User: The target is a bacterial DnaJ domain-containing protein.

Target sequence: MNNQEYYDRLGISKDASQDEIKKAYRRMSKKYHPDINKEPGAEEKYKEIQEAYDTLGDEQKRAAYDQYGPAGANGGFGDSSGFDSSGFGG

Starting minibinder: SPEEDFVRVVRRLSERINSEFFLRVMSEVFVELEDDEVMMRVVRALRNGDYREAERIILDYIKKPELQRKIRAAFRILRAHQ

Predicted starting complex, target first:
Amino acid sequence: MNNQEYYDRLGISKDASQDEIKKAYRRMSKKYHPDINKEPGAEEKYKEIQEAYDTLGDEQKRAAYDQYGPAGANGGFGDSSGFDSSGFGG
Amino acid sequence: SPEEDFVRVVRRLSERINSEFFLRVMSEVFVELEDDEVMMRVVRALRNGDYREAERIILDYIKKPELQRKIRAAFRILRAHQ
């Protein structure tokens, strides 16, 4: 489980306060704003920043993300590949 | 919103003076202008053509020396196209 990537997208520590997360989100959203940043890939980066904040900006989703990675933050069973019952034999 | 107003005026000025350098510098400024009241003061100055006032407000807020040098250069370009 990768519980570091969203922090890396925002350029902050896992120890960041909610206020620091909000400030980082705002900075990164401005940096990749598609109307002022004309580089290819700015819109995709902008979407990646939004995704990270959708999780880290909500304390409950953040706690689940810190414990279980992206699947936990999305309220549960988000990865079908981790659901492979044929390999489990049960 | 202050952010939408900032982007709009900067894009218009950048297109008018045909300066990618101006756009790039102002995109760095945008990231650093974290205070909405300061951002709106800059926007109003730019709208009014008060480019020295806009520059002064930005330099008072942003104290990074290499960025300040870029800001001064960008505003010289802007004023040259008045």
């Amino acid at each position: 489980m990768n519980n570091q990537e969203y922090y890396d997208r925002l350029g902050i520590s896992k120890d960041a306060s909610q206020d620091e997360i909000k400030k980082a989100y705002r900075r990164m959203s401005k940096k990749y704003h598609p109307d002022i940043n004309k580089e290819p890939g700015a819109e995709e980066k902008y979407k990646e920043i939004q995704e990270a904040y959708d999780t880290l900006g909500d304390e409950q989703k953040r706690a689940a993300y810190d414990q279980y990675g992206p699947a936990g933050a999305n309220g549960g069973f988000g990865d079908s590949s981790g659901f492979d019952s044929s390999g489990f034999g049960g | 919103s202050p952010e939408e107003d900032f982007v709009r005026v900067v894009r218009r000025l950048s297109e008018r003076i045909n300066s990618e350098f101006f756009l790039r510098v102002m995109s760095e400024v945008f990231v650093e202008l974290e205070d909405d009241e300061v951002m709106m003061r800059v926007v109003r100055a730019l709208r009014n053509g008060d480019y020295r006032e806009a520059e002064r407000i930005i330099l008072d807020y942003i104290k990074k020396p290499e960025l300040q040098r870029k800001i001064r250069a960008a505003f010289r370009i802007l004023r040259a196209h008045q």

All structures and binding effects discussed here are computed, not measured.

What does the binder mutation F30W do in round 1?

Model: The binder's F30, in helix 2, rests against target K30, H33 and I36 and makes a backbone hydrogen bond to K30. Tryptophan is predicted to destabilize the complex severely. No reliable binding pose emerges, perhaps because the double ring is too large for the site. The starting design remains the reference, the best design so far.

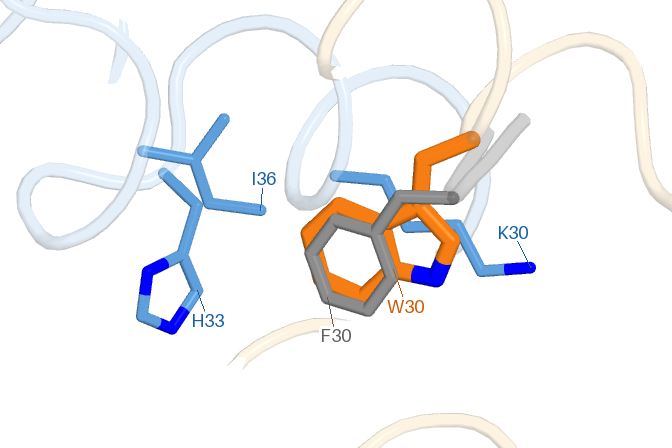
F30W beside target K30, H33 and I36, with the old side chain gray, the new one orange and target residues blue. Dashes in these pictures mark polar contacts in a single prediction; a bond that most other predictions lack is treated as absent in the text.

User: Round 2 is R11K. What happens?

Model: R11, in helix 1, only grazes target D35. The mutation is expected to enhance affinity, and this design becomes the reference. Lysine keeps the positive charge and the same marginal contact, so the contacts do not explain the gain.

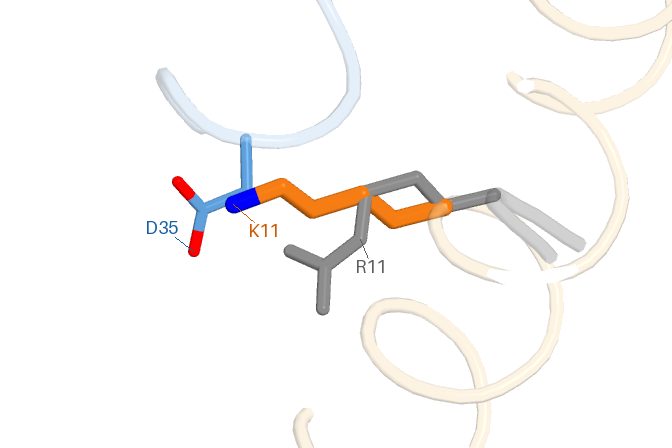
R11K near target D35.

User: And F30A in round 3?

Model: In the reference, F30 lies against target K30 and I36. Alanine is expected to reduce affinity sharply and is dropped. It keeps the contact and backbone hydrogen bond with K30 but no longer reaches I36. Binder F6 also loses I36 and V31 loses K30, although V7 picks up I36. Removing the ring probably leaves a hydrophobic gap.

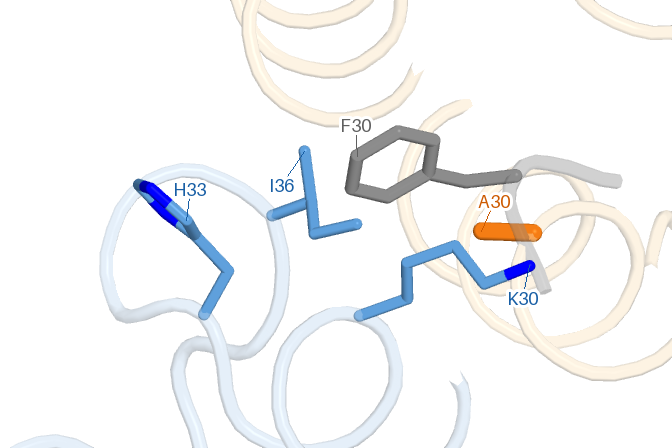
F30A with target K30, H33 and I36.

User: How does E3D/S27Q/V31R/L33V fare in round 4?

Model: E3 in helix 1 touches target K30. In helix 2, S27 meets target I36, and V31 meets R27, K30 and K31. Loop residue L33 has a backbone hydrogen bond to K30. Together, the mutations are predicted to destabilize the complex, so the reference stands.

D3 forms salt bridges with target R26 and K30, Q27 touches I36 and N37, and V33 keeps the backbone bond. R31 loses R27 and K30 and brings its positive charge close to target K31. That repulsion may outweigh the new contacts, but no single mutation is isolated.

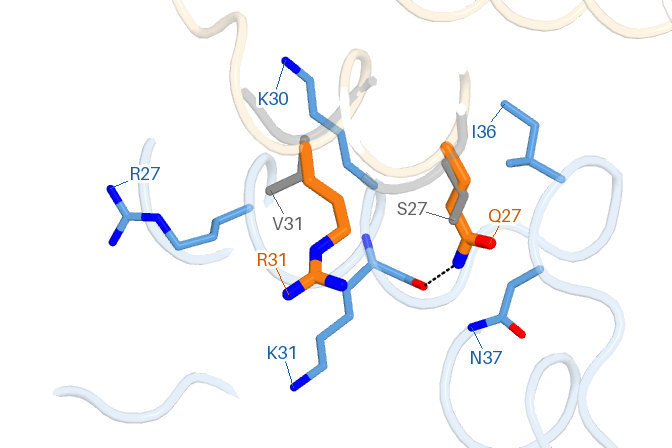
V31R and S27Q with target R27, K30, K31, I36 and N37.

User: What about E3D alone, in round 5?

Model: E3 leans on target K30 in the reference, without the salt bridge to R26 it had in the starting model. Shortening it is predicted to stabilize the complex, and D3 is carried forward. Aspartate keeps the K30 contact and pairs with R26, possibly because the shorter side chain holds its charge in a better place. The setback in round 4 therefore seems to involve the other mutations.

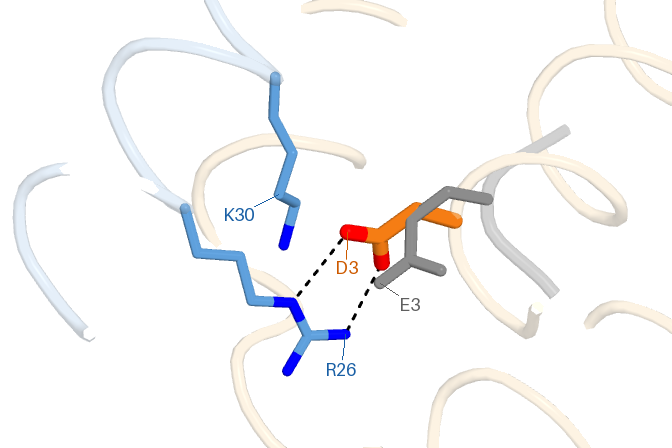
E3D beside target R26 and K30.

User: Round 6 brings S14G/L23Y/R47E/Q68R. What follows?

Model: L23, in helix 2, contacts target I36 and K38. S14, R47 and Q68, in helices 1, 3 and 5, have no consistent contact with the target. The set is expected to enhance affinity, and all four mutations join the reference.

Y23 still meets I36 and K38, while the other three stay off the interface. Binder E4 loses a hydrogen bond to target H33, and S27 loosens from I36. The ring may offer a broader packing surface, but the gain cannot be assigned to one mutation.

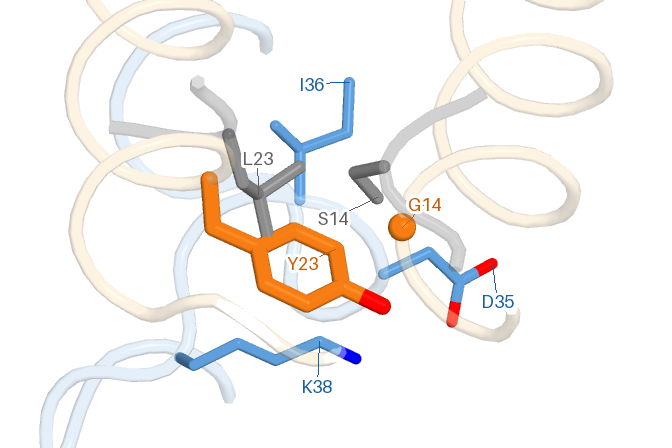
L23Y and S14G with target D35, I36 and K38.

User: What does E4D do in round 7?

Model: E4, in helix 1, now has no lasting target contact. Predicted affinity is essentially unchanged, and E4 stays. Aspartate carries the same charge and likewise finds no partner.

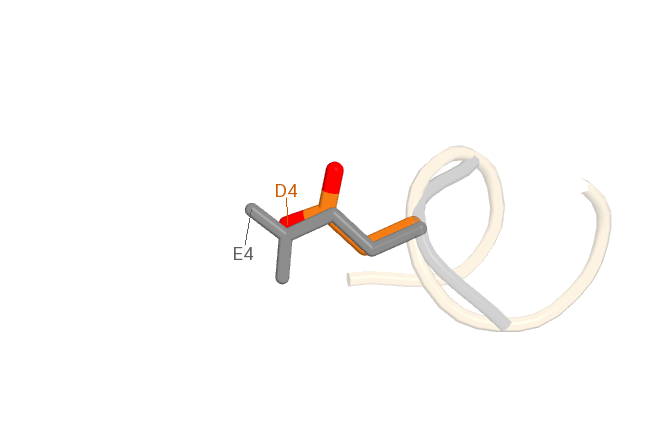
E4D, with no target residue near enough to show.

User: And E34G in round 8?

Model: Loop residue E34 makes a salt bridge with target R27 and a backbone hydrogen bond to R26. Glycine is predicted to destabilize the complex and is not kept. Both interactions vanish, leaving only faint contact with R26 and K30. The lost charge pairing, and perhaps a floppier loop, could account for this.

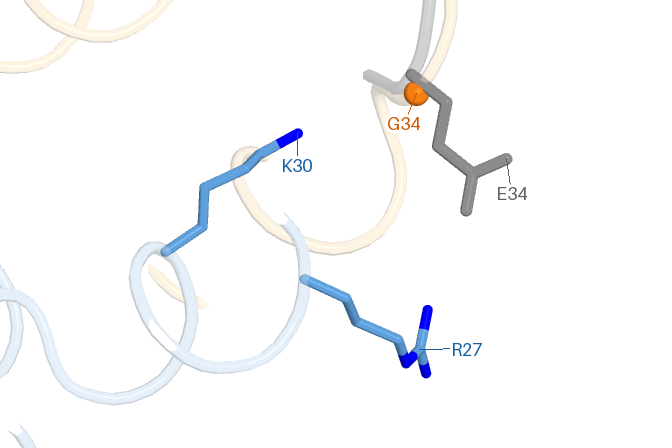
E34G near target R27 and K30.

User: Round 9 combines V10F/K11M/S27D/F30Y. What is the result?

Model: In helix 1, V10 touches target I36, and K11 now rests against D35. In helix 2, S27 skims target K31, I36 and N37, while F30 sits on K30 and I36. The combination is expected to reduce affinity greatly, so the reference holds. The variant cannot be placed on the target with confidence. Crowding around I36 by two enlarged side chains is plausible, but the four effects cannot be separated.

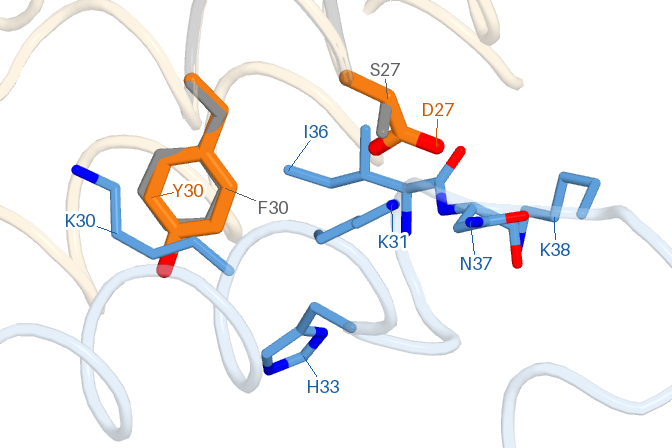
F30Y and S27D, overlaid on the earlier design's pose, with target K30, K31, H33, I36, N37 and K38.

User: How about F6Y in round 10?

Model: F6, in helix 1, lies against target I36. The complex is predicted to be about as stable with tyrosine, and F6 is retained. Y6 keeps that contact, suggesting that the ring does the work and the hydroxyl is simply tolerated.

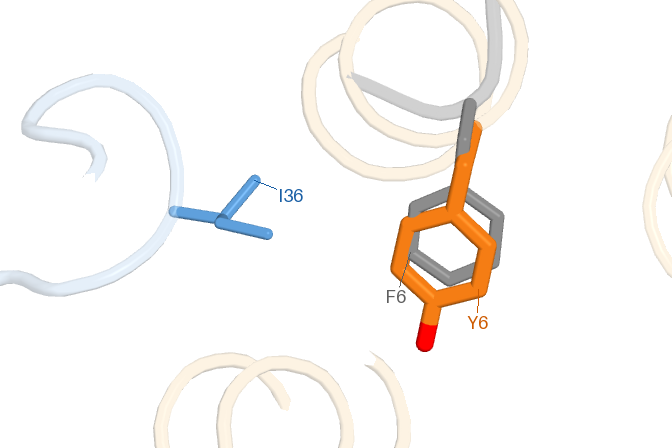
F6Y beside target I36.

User: Round 11 is F30Q. What changes?

Model: F30 supplies a nonpolar face to target K30 and I36, along with its backbone hydrogen bond. Glutamine is predicted to destabilize the complex strongly and is discarded. No dependable pose is found. A flexible polar amide probably cannot replace the ring against isoleucine and the hydrocarbon stem of lysine.

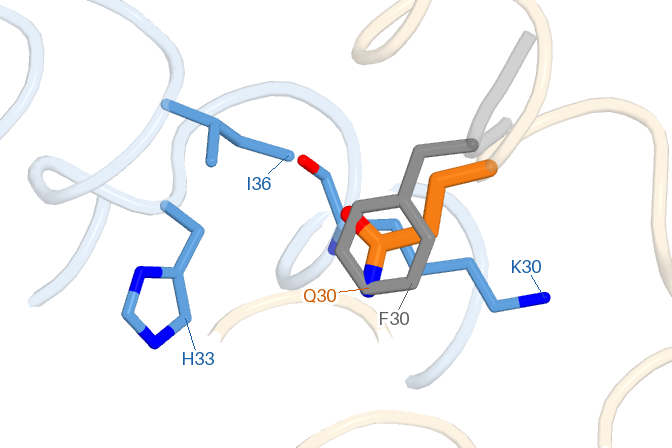
F30Q with target K30, H33 and I36.

User: And Y23F in round 12?

Model: Y23 contacts target I36 and K38. Removing its hydroxyl is expected to leave affinity about the same, so the reference keeps tyrosine. F23 touches both residues too, which implies that the hydroxyl contributes little.

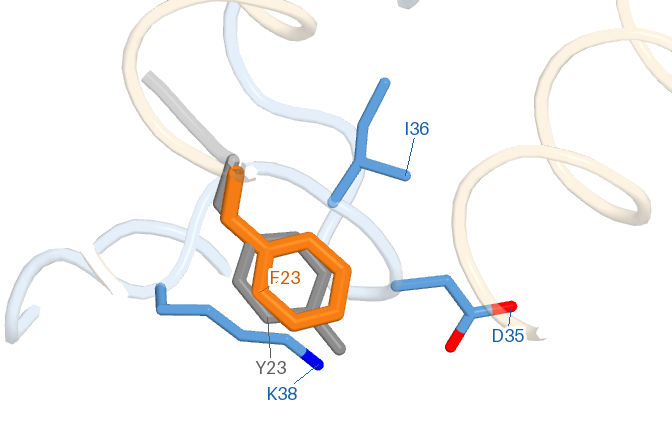
Y23F with target D35, I36 and K38.

User: What comes of F30L in round 13?

Model: The F30 ring spans target K30 and I36. Leucine is expected to reduce affinity, though less drastically than the earlier replacements here, and F30 stays. L30 preserves both contacts and the backbone hydrogen bond. Binder F6 loses target I36, while S27 regains it and E4 recovers its hydrogen bond to H33. Leucine seems to supply the hydrophobic character without quite matching the ring's shape.

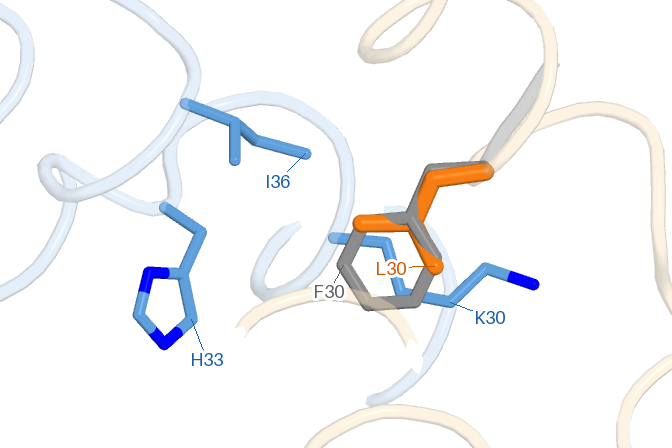
F30L with target K30, H33 and I36.

User: Round 14 tries Y23L/F30Y/M39Q/R79I. How does it do?

Model: Y23 meets target I36 and K38, and F30 meets K30 and I36. M39, in helix 3, only brushes target R26 and K30, and R79, in helix 5, makes no regular contact. This set is predicted to destabilize the complex heavily, and none of it is adopted.

L23 hardly reaches I36, Y30 keeps the contacts of F30, Q39 hydrogen-bonds to K30, and I79 stays uninvolved. Binder S27 gains I36, but F6 loses it and D3 stops resting on K30. Weaker packing around I36 may be responsible. Both sets containing F30Y fare very poorly, which casts suspicion on that hydroxyl without isolating it.

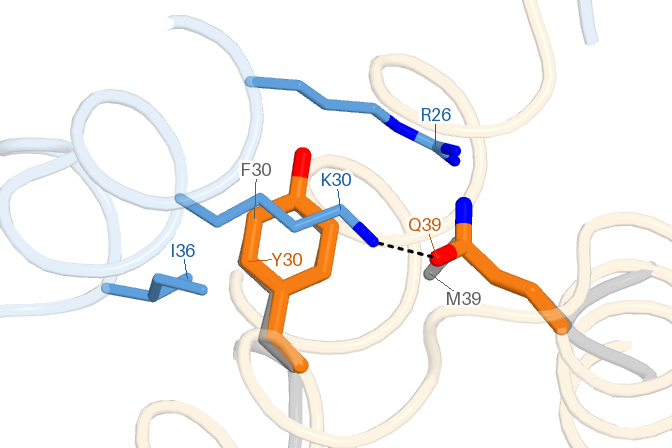
F30Y and M39Q, with the old binder overlaid on the new pose, near target R26, K30 and I36.

User: What about M39F in round 15?

Model: M39 sits at the fringe of target R26 and K30. Phenylalanine is expected to reduce affinity, so methionine remains. The ring makes the same glancing contacts, which leave the loss unexplained.

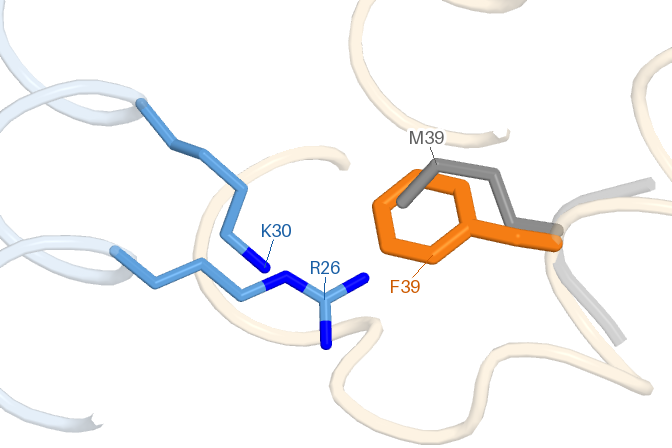
M39F near target R26 and K30.

User: And M39E in round 16?

Model: Again the starting point is methionine's light touch on target R26 and K30. Predicted stability hardly moves, and the reference is unchanged. Yet E39 forms salt bridges with both residues, and binder D3 trades its packing against K30 for a salt bridge. The cost of stripping water from the charges may cancel the benefit, especially where binder D3 and D36 already pair with R26.

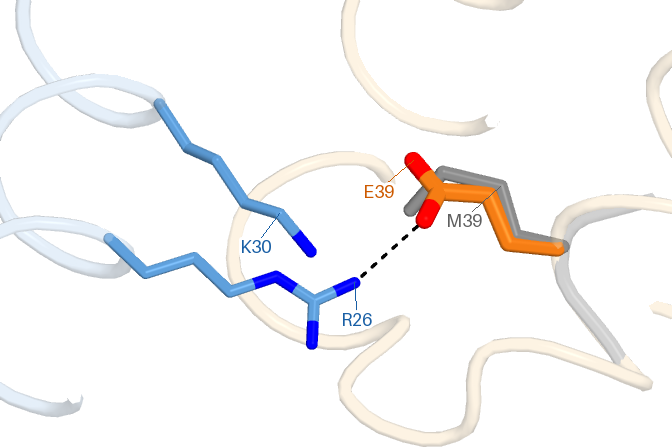
M39E near target R26 and K30.

User: Round 17 is F30E. What is predicted?

Model: F30 presses against target I36 and the positively charged K30. Glutamate is predicted to destabilize the complex severely and is rejected. It yields no trustworthy pose. Despite the nearby lysine, this spot appears to need nonpolar surface, and burying a carboxylate beside I36 would be costly.

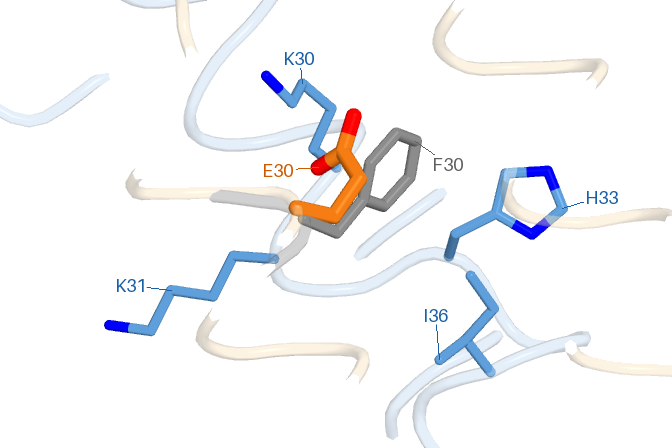
F30E, overlaid on the earlier design's pose, with target K30, K31, H33 and I36.

User: What does V31Y do in round 18?

Model: V31, in helix 2, nestles among target R27, K30 and K31. Tyrosine is expected to reduce affinity, so valine stays. Y31 retains R27 and K31 but loses K30, suggesting that a compact side chain fits better among these long residues.

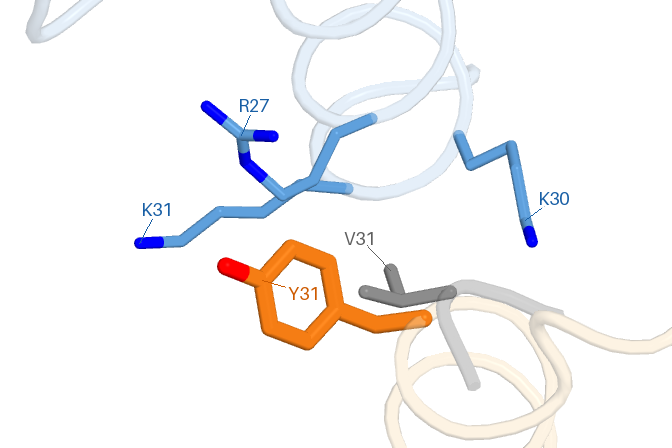
V31Y with target R27, K30 and K31.

User: Which design is best overall, and what does this target want from a binder?

Model: The best is the reference from round 6, carrying E3D/R11K/S14G/L23Y/R47E/Q68R. Together these mutations are expected to enhance affinity greatly over the start, and the interface is modelled with confidence.

Final sequence: SPDEDFVRVVKRLGERINSEFFYRVMSEVFVELEDDEVMMRVVRALENGDYREAERIILDYIKKPELRRKIRAAFRILRAHQ

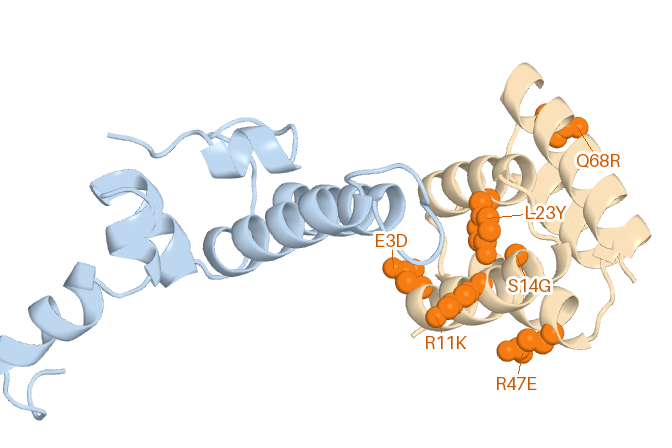
The whole final complex, with the target pale blue, the binder pale orange and side chains that differ from the start as orange spheres.

The predictions favor a hydrophobic cluster around the target's loop residue I36, built from binder F6, V10, Y23 and F30. Position 30 is the most demanding of those tested and calls for phenylalanine: leucine lowers predicted affinity, and tryptophan, alanine, glutamine and glutamate lower it far more. Positions 6 and 23 accept either phenylalanine or tyrosine. Alongside them, binder V7 touches target H33 and D35, and lysine is preferred to arginine at position 11, next to D35.

Against the target's basic helix, the predictions favor acidic partners: binder D3 and D36 for R26, and E34 for R27. Compact V31 fits against the same helix, and binder F30, L33 and E34 add backbone hydrogen bonds. They argue against glycine at 34, phenylalanine at 39, and bulk or, less certainly, positive charge at 31. Extra salt bridges from position 39 bring no predicted gain, so preserving the close nonpolar fit and the existing charge pairs appears to matter more than adding contacts.